# Antibody variants against DCN1

The target is Defective in cullin neddylation protein 1 (DCN1) from Yarrowia lipolytica.

Target sequence: MVRSDWRAQEIRRVMTFTGSKEKTARDALEKFDWNVEVAIDHILNTPQVDLSGASKVFDKYRNADSDEIDLDGTIQYITDLGLSLEEPTVLAVAMTAGSPSVGTFTRKPFVEGWAAIGGDTLPAQQKLCRSFAESMTSLNADFQKIYKFTYGFLLQEGQRVLPQETAVDYWRLLLTGKYEHLDKWLSFVTEKYKRNISRDAWNMLYEFMLFQAKDPSLESYDEDGAWPSVIDEYVEFLKE

Starting antibody Fv, with heavy (HC) and light (LC) chains each numbered sequentially: VH: QVQLQQSGPRLVRPSQTLSLTCAISGDSVSANIAAWSWIRQSPSRGLEWLGRTYYRSSWYNKYAVSVESRITVNPDTSRNQFTLQLNSVTPEDTALYYCARLKLITQWSIYFDYWGQGTLVTVSS VL: QSALTQPASVSGSPGQSITISCTGTSSDVGRYNYVHWYQQHPDKAPKVLLDEVSERPSGVSSRFSGSKSGNTASLTISGLQAEDQADYHCQSNDSSSTYVFGGGTKLTVL

Co-folded model of the target and the binder:
């Protein structure tokens, strides 16, 4: 009895100070053991992002019978963004909008992903796509996120490894003009390695590309280090 | 290596249902980077896309407007195949029928990269 | 449904260059970079030659090239050879996200 009255007071205090709704205030108080000052600080430092704009864009492309953007909607959406289906920038869009697989967007990841970076309208998303394309010209930290995202994006339910043909296609898409030795890597994979690609092998190629850029002769390469065996085999292939 | 092997009757009478099967090897009918289509070819209309099916958590189908009232494309994951049913056929449905894979990747955009061998279907009495 | 317009036939002598046009509308060829070209030899299924206007799949000769201007895409075959004698089809998407083909062009190598 008295405890419920006291908690109602604390909820009202948080709501009054922050301008938040009752559920937001209660959730924060419960999360932080009913410490009013910590709950207030949390709410004030957690941006309240308006999702309505990105949701309206999603509504334009969704399948009428479902709450998903299917293949047809994806084609129209990517085209309306001003992108070719063949350019790597499409993968930045897929990552930003949390696409689960090729040709599909689901509402929550799409809306939250775009809203978080100011993609509240189709024109805003178009402008962001031009920025994505500019940032994808070199091996940098932002590009590495897109690169790592791509493996899971391509992996279908029930697969543990990515088919080699698919990996080769997307290495060409992502790394052409960015990795000087790409042709040698692809030759190694198709002619010597001849196995499907693990997530670790996919991710560690990026780390190796960064290492090789700093040490082109590979003088400091350590065969006893933390490199996966596929990279050890590649380094030996390069010495031939 | 993806291969598409077609089977089904080569002669169908008017008003009956045309039924064709496309068996897939080297890929899965539920693969997340592909969709599966039926296309036909005749001297008068050339190549004509009829419909497709693909899987993303559930099955999605789309059909050409010209046949949408008569066509069904059905996937079969247990046999790794997909079928065409075209109801109420007329002599205008006489054509060489192909199944084909629609590739869904950003490097090799929306085109048909693997085709079945073709089945010439004649509709006559 | 509207087909893309291709010439019914073209011909050329070995060693020449020829061009096959594919004309659509602002709702298909003019809107998207989704013009694909297929080569079809007699009694064979079509084989993709070019995707997205000018991109060549692995194993396609550099003698095949493509371009697009406005509502018209073009396939150019340089150094014409006897084996190039075939039917050629263009393909695009239309504004309703369906697939539309050209009427086909029969190439005769003289």
């Amino acid at each position: 009895m008295v405890r419920s009255d006291w908690r109602a007071q604390e909820i009202r205090r948080v709501m009054t100070f922050t301008g938040s709704k009752e559920k937001t205030a209660r959730d924060a108080l419960e999360k932080f053991d009913w410490n009013v000052e910590v709950a207030i600080d949390h709410i004030l430092n957690t941006p309240q992002v308006d999702l309505s704009g990105a949701s309206k864009v999603f509504d334009k492309y969704r399948n009428a019978d479902s709450d998903e953007i299917d293949l047809d909607g994806t084609i129209q959406y990517i085209t309306d963004l001003g992108l070719s289906l063949e350019e790597p920038t499409v993968l930045a869009v897929a990552m930003t909008a949390g696409s689960p697989s090729v040709g599909t967007f689901t509402r929550k990841p799409f809306v939250e992903g775009w809203a978080a970076i100011g993609g509240d309208t189709l024109p805003a998303q178009q402008k962001l796509c031009r920025s994505f394309a500019e940032s994808m010209t070199s091996l940098n930290a932002d590009f590495q996120k897109i690169y790592k995202f791509t493996y899971g994006f391509l992996l279908q339910e029930g697969q543990r490894v990515l088919p080699q043909e698919t990996a080769v296609d997307y290495w060409r898409l992502l790394l052409t003009g960015k990795y000087e030795h790409l042709d040698k890597w692809l030759s190694f994979v198709t002619e010597k390695y001849k196995r499907n690609i693990s997530r670790d092998a996919w991710n560690m190629l990026y780390e190796f590309m960064l290492f090789q850029a700093k040490d082109p002769s590979l003088e400091s390469y350590d065969e006893d280090g933390a490199w996966p065996s596929v990279i050890d085999e590649y380094v030996e292939f390069l010495k031939e | 290596q993806v291969q598409l092997q077609q089977s089904g009757p080569r002669l169908v009478r008017p008003s009956q249902t045309l039924s064709l099967t496309c068996a897939i090897s080297g890929d899965s009918v539920s693969a997340n980077i592909a969709a599966w289509s039926w296309i036909r070819q005749s001297p008068s209309r050339g190549l004509e896309w009829l419909g497709r099916t693909y899987y993303r958590s559930s099955w999605y189908n789309k059909y050409a407007v010209s046949v949408e009232s008569r066509i069904t494309v059905n996937p079969d994951t247990s046999r790794n195949q997909f079928t065409l049913q075209l109801n109420s056929v007329t002599p205008e449905d006489t054509a060489l029928y192909y199944c084909a894979r629609l590739k869904l990747i950003t490097q090799w955009s929306i085109y048909f990269d693997y085709w079945g061998q073709g089945t010439l279907v004649t509709v006559s009495s | 449904q509207s087909a893309l317009t291709q010439p019914a036939s073209v011909s050329g002598s070995p060693g020449q260059s020829i061009t096959i046009s594919c004309t659509g509308t602002s709702s298909d060829v003019g809107r998207y970079n989704y013009v694909h070209w297929y080569q079809q030899h007699p009694d064979k299924a079509p084989k993709v030659l070019l995707d997205e206007v000018s991109e060549r799949p692995s194993g396609v000769s550099s003698r095949f090239s493509g371009s697009k201007s406005g509502n018209t895409a073009s396939l150019t075959i340089s150094g014409l050879q006897a084996e190039d004698q075939a039917d050629y089809h263009c393909q695009s998407n239309d504004s309703s996200s369906t697939y539309v083909f050209g009427g086909g062009t029969k190439l005769t190598v003289l």

All structures and outcomes here are computed predictions, untested by experiment.

## The heavy-chain loops

How does a variant with HC p.Arg56Tyr and HC p.Ser109Arg compare with the starting design, our template? It is predicted to fare far worse, so neither mutation is kept. In the template, HC Arg56 hydrogen-bonds to target Ser101 and the Val102 backbone, while HC Ser109 rests against target Glu86. The variant cannot be placed reliably on the target, so contacts cannot show which mutation is responsible.

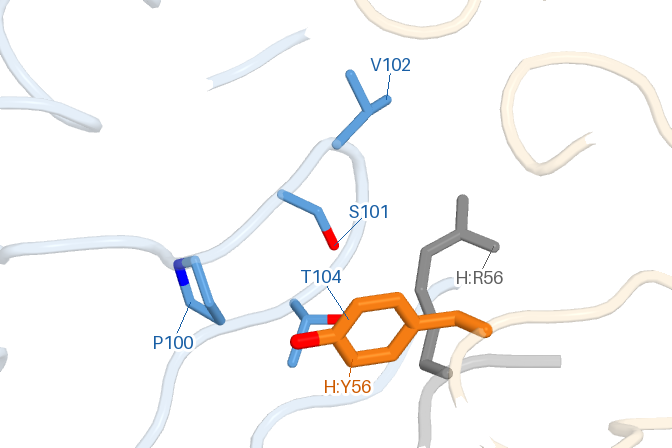
HC p.Arg56Tyr near target Pro100, Ser101, Val102 and Thr104, with the old side chain gray, the new one orange and target residues blue. Here and below, any dashes link polar atoms that lie close in one sampled model; the description keeps to bonds found in a majority of the models.

Would HC p.Ala31Ser with HC p.Ser109Gly raise or lower predicted binding? Raise it greatly, and this variant becomes the template. HC residue 31 only grazes target Gln156 either way, and HC Gly109 gives up most of serine's contact with target Glu86. Some LC contacts also disappear, leaving the gain unexplained. Glycine may let CDR-H3 bend more favorably, but neither mutation is tested alone.

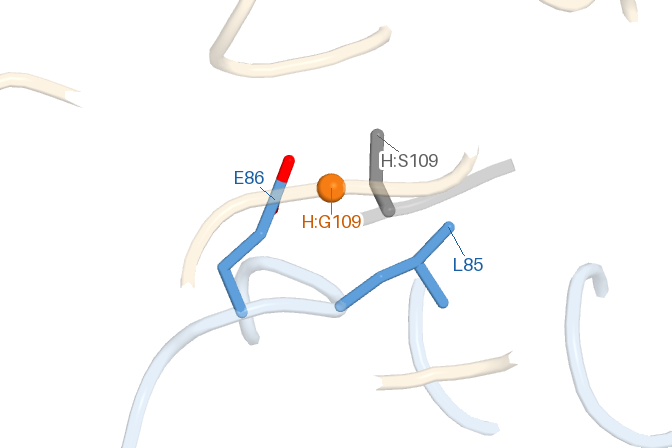
HC p.Ser109Gly beside target Leu85 and Glu86.

Can HC p.Leu104Val be regarded as beneficial? No, it is predicted to be inconsequential, and leucine stays. Both side chains lie against target Leu71 and Val102, suggesting that this greasy patch accepts either branched hydrophobic residue.

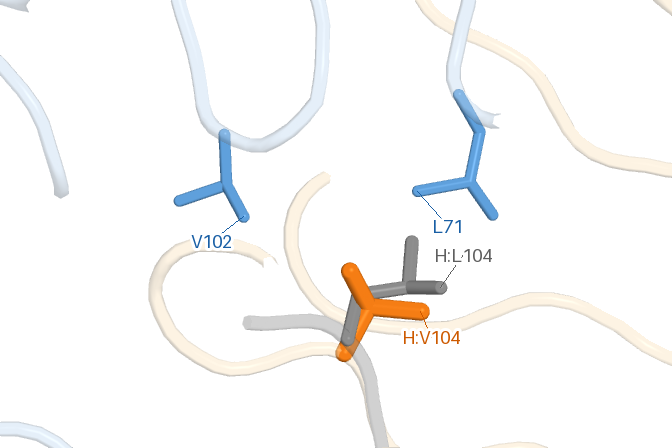
HC p.Leu104Val with target Leu71 and Val102.

Imagine the template with HC p.Asn32Ile and HC p.Gln107Phe: how would its affinity compare? Predicted affinity is lower, and the pair is dropped. HC Ile32 still touches target Gln156, but its nonpolar side chain cannot reproduce asparagine's hydrogen bond to the target Leu154 backbone. The antibody shifts, and HC residue 107 moves from target Arg172 to Glu86. The lost bond may contribute, though either mutation could be at fault.

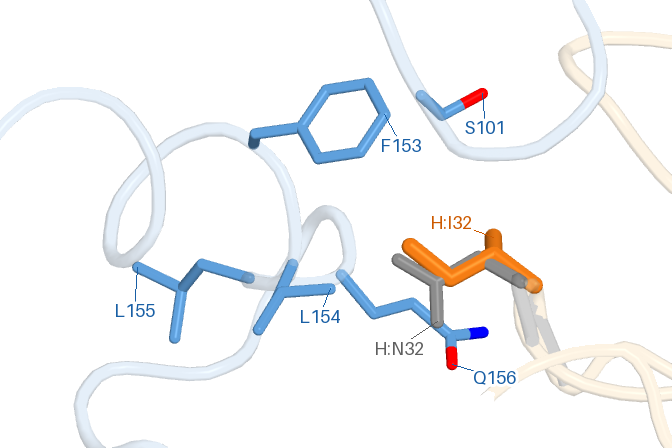
HC p.Asn32Ile near target Ser101, Phe153, Leu154, Leu155 and Gln156.

How do HC p.Ile33Ser and HC p.Gln107Lys affect the design? It probably matches the template, which is retained. The smaller HC Ser33 loses isoleucine's contact with target Thr166. In a shifted pose, HC Lys107 forms a salt bridge with target Glu86 in place of glutamine's contact with Arg172. Loss and gain may cancel.

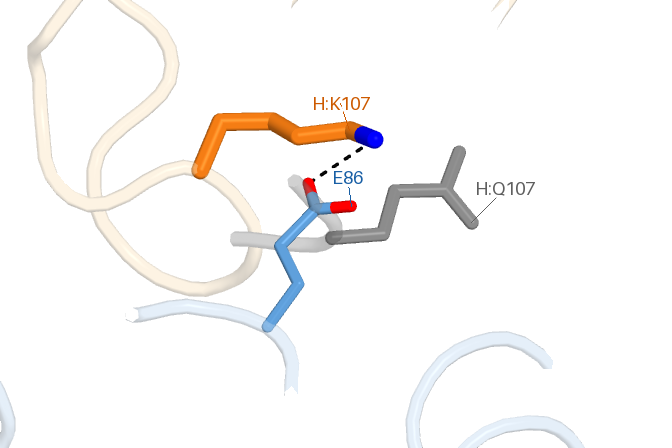
HC p.Gln107Lys beside target Glu86, with the old binder overlaid on the new pose.

Should HC p.Ser58Lys with HC p.Gln107Met be expected to raise or lower binding? Raise it slightly, by prediction, and both join the template. HC Lys58 brushes target Ser66, where serine had no lasting contact. HC Met107 keeps glutamine's contact with target Arg172 and also reaches Leu173. Its flexible, nonpolar chain plausibly suits that leucine, although the credit cannot be divided.

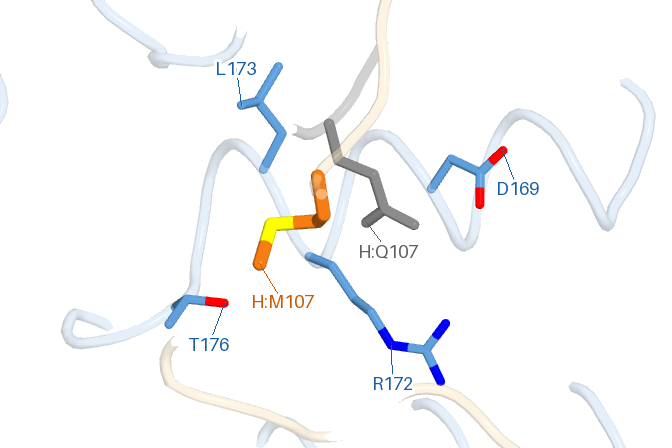
HC p.Gln107Met with target Asp169, Arg172, Leu173 and Thr176.

## CDR-H3 and the surrounding loops

Do HC p.Lys103His and LC p.Glu55Gly help engage the target? No, they make little predicted difference, and neither is kept. HC Lys103 forms salt bridges with target Glu165 and Asp169, whereas the mostly neutral histidine only skims Asp169. LC Gly55 loses glutamate's faint contact with target Arg172. The pose shifts, and new contacts elsewhere may offset the lost bridges.

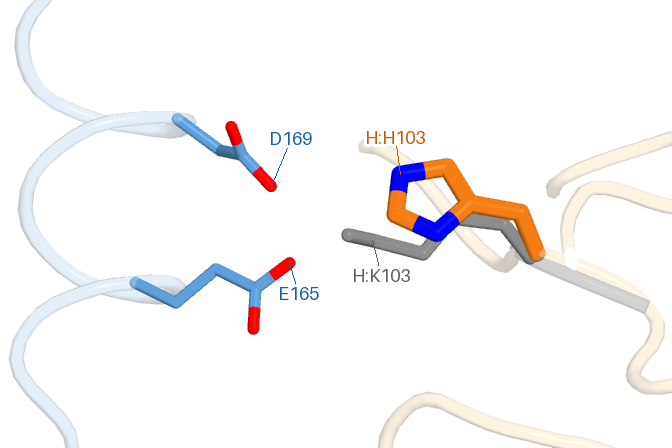
HC p.Lys103His near target Glu165 and Asp169.

Suppose the template carries HC p.Arg56Tyr and LC p.Tyr34Asn: what happens to affinity? It is predicted to fall sharply, so the template stands. HC Tyr56 lies against target Thr104, losing arginine's hydrogen bond to the Val102 backbone. LC Asn34 hydrogen-bonds to target Ser84, Glu86 and the Leu85 backbone, along a stretch where tyrosine simply rested. However, the antibody shifts, and HC Asn32 loses its bonds to the target backbone. HC p.Arg56Tyr now appears in two large setbacks, making it the likely, though unproven, cause.

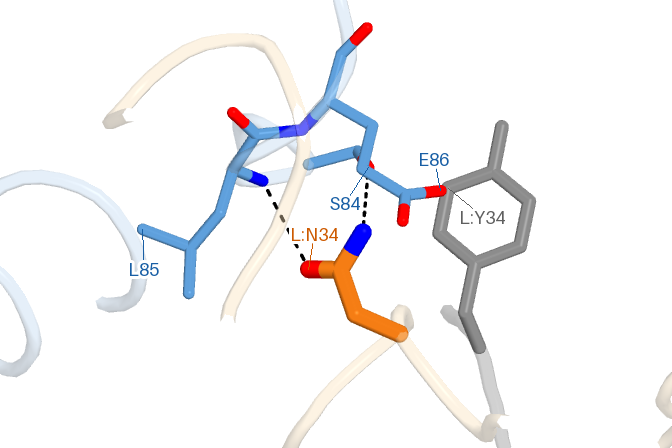
LC p.Tyr34Asn beside target Ser84, Leu85 and Glu86.

How does the design fare with HC p.Trp108Gly and LC p.Glu55Lys? It probably outperforms the template, and replaces it. HC Trp108 hardly meets target Glu86; glycine sits lightly near target Leu71, Ile75, Leu85 and Val102. LC residue 55 trades a faint contact with target Arg172 for a salt bridge to Glu86 and a hydrogen bond to its backbone. The pose shifts, bringing HC Thr106 against target Val90 and Leu91. Less bulk may let the loop settle, and the complementary charge may help too.

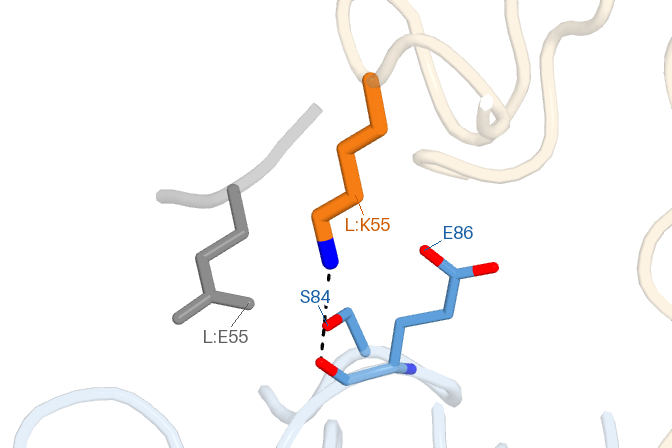
LC p.Glu55Lys near target Ser84 and Glu86, with the old binder overlaid on the new pose.

Would HC p.Thr106Leu strengthen or weaken modelled binding? Weaken it, most likely, so threonine stays. Leucine keeps the contacts with target Val90 and Leu91 and adds others, including Glu86, Glu87 and Leu173, but the hydrogen bond to the target Leu85 backbone disappears. A small polar side chain seems to suit this spot better than extra hydrophobic surface beside acidic residues.

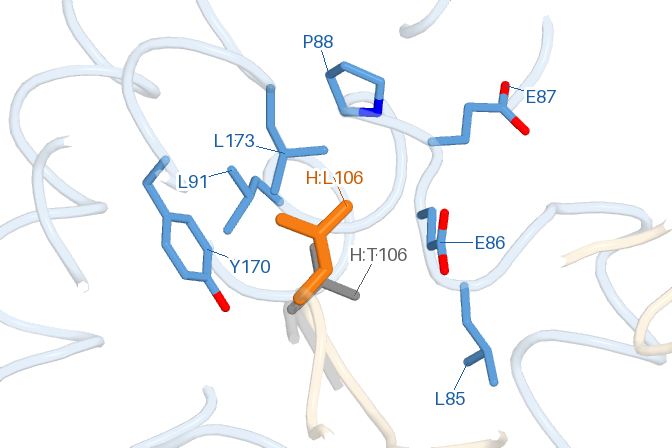
HC p.Thr106Leu among target Leu85, Glu86, Glu87, Pro88, Leu91, Tyr170 and Leu173.

## Around target Ile75 and Glu86

Is LC p.Asn93Phe beneficial for engaging the target? Yes, it is predicted to help slightly, and it enters the template. Asparagine scarcely reaches target Ile75, while phenylalanine lies against both Asp72 and Ile75. The ring probably covers this helix better, though neighboring LC residues lose hydrogen bonds to target Gln76 and Thr79, which may limit the gain.

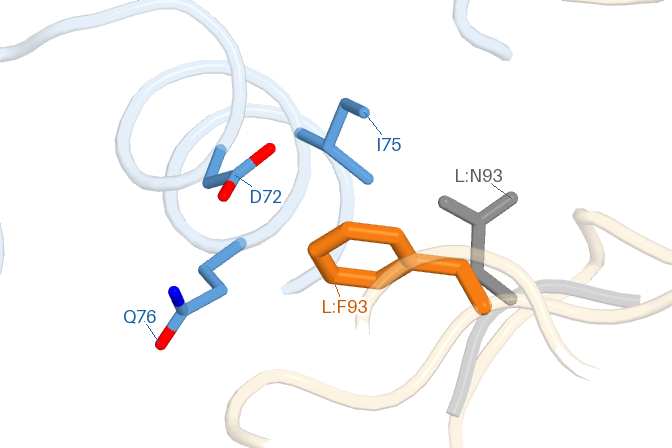
LC p.Asn93Phe with target Asp72, Ile75 and Gln76.

Picture a variant differing only by LC p.Glu52Arg: how does its affinity compare? It is computed to be lower, and glutamate stays. Arginine turns a like-charge pairing with target Glu86 into a salt bridge, but gives up close contact with target Ser84 and Glu86 and hydrogen bonds to Ser84 and the Leu85 backbone. HC Thr106 also leaves target Val90. The long side chain may fit too poorly to profit from its charge.

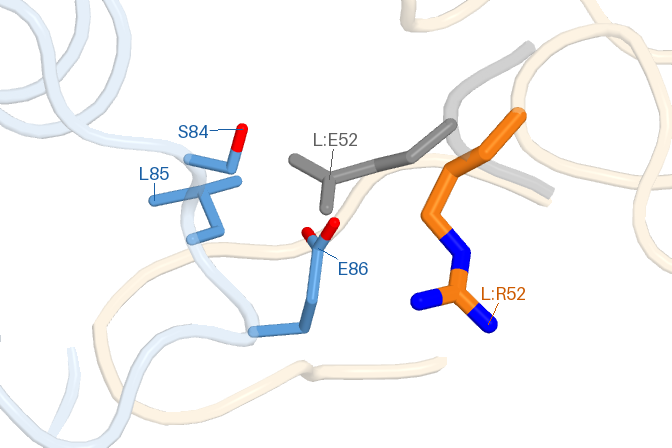
LC p.Glu52Arg beside target Ser84, Leu85 and Glu86.

What is the effect of LC p.Glu52His with LC p.Thr98His? The variant probably equals the template, which stays unchanged. LC His52 also loses glutamate's hydrogen bonds but, unlike arginine, remains nestled against target Glu86. LC His98 hydrogen-bonds to target Asp72, which threonine only grazed. Either histidine is tolerated at LC position 52, or the new bond compensates.

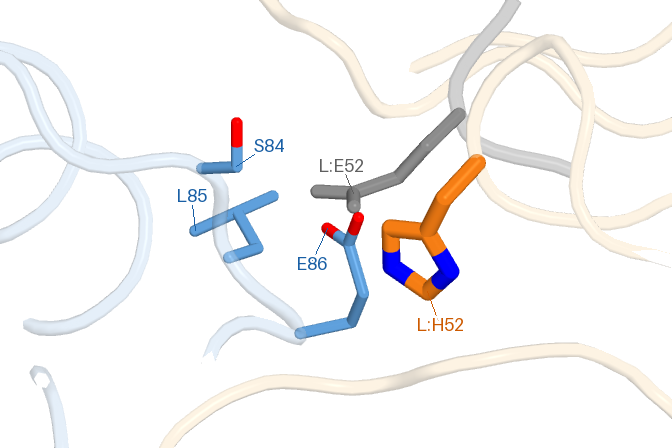
LC p.Glu52His near target Ser84, Leu85 and Glu86.

Would HC p.Gly108Trp with HC p.Ile110Tyr raise or lower expected binding? Lower it, most likely, and neither is kept. Tryptophan now presses against a largely hydrophobic target surface including Leu85, Val90, Ala94, Val102 and Phe153, where glycine made only glancing contact. HC Tyr110 adds target Leu71 to isoleucine's contact with Ile75. Yet HC Leu104 loses target Leu71, and HC Thr106 loses target Val90 and its bond to the Leu85 backbone. The added bulk may displace well-placed neighbors.

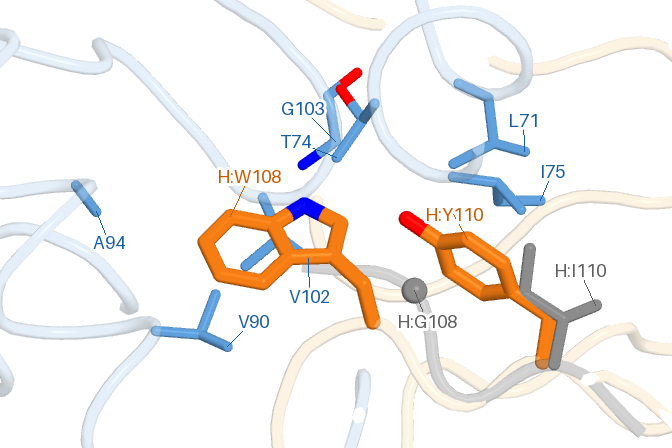
HC p.Gly108Trp and HC p.Ile110Tyr among target Leu71, Thr74, Ile75, Val90, Ala94, Val102 and Gly103.

## The whole interface

The best design, predicted to be far better than the start, carries HC p.Ala31Ser, p.Ser58Lys, p.Gln107Met, p.Trp108Gly and p.Ser109Gly, with LC p.Glu55Lys and p.Asn93Phe. Its interface is modelled with confidence.

Final sequence: VH: QVQLQQSGPRLVRPSQTLSLTCAISGDSVSSNIAAWSWIRQSPSRGLEWLGRTYYRSKWYNKYAVSVESRITVNPDTSRNQFTLQLNSVTPEDTALYYCARLKLITMGGIYFDYWGQGTLVTVSS VL: QSALTQPASVSGSPGQSITISCTGTSSDVGRYNYVHWYQQHPDKAPKVLLDEVSKRPSGVSSRFSGSKSGNTASLTISGLQAEDQADYHCQSFDSSSTYVFGGGTKLTVL

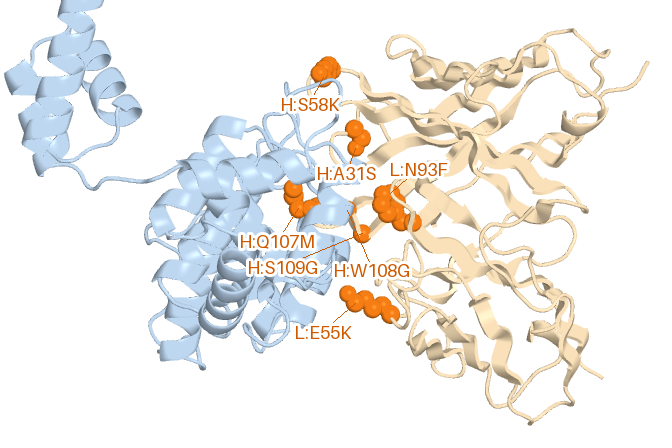
The final complex, with the target pale blue, the binder pale orange and side chains that differ from the start as orange spheres.

The predictions favor a CDR-H3 with moderate-sized side chains. Leucine or valine at HC 104 covers target Leu71 and Val102, and HC Thr106 bonds to the target Leu85 backbone. HC Met107 ends up against target Thr74, Val90, Gly103, Phe105 and Phe153, followed by glycines at HC 108 and 109, though each of these three arrived with another mutation.

Around that loop, they favor HC Asn32 and Arg56 as hydrogen-bond donors to the target backbone, and an aromatic ring at LC 93 against target Ile75. Positive side chains meet the target's acids: HC Arg52 and Lys62 at Asp72, HC Lys58 at Glu68, LC Arg31 at Asp80 and LC Lys55 at Glu86.

They disfavor leucine at HC 106, arginine at LC 52, large aromatics together at HC 108 and 110, and probably tyrosine at HC 56. In these models, extra contact or a new salt bridge need not help when it disturbs the existing fit.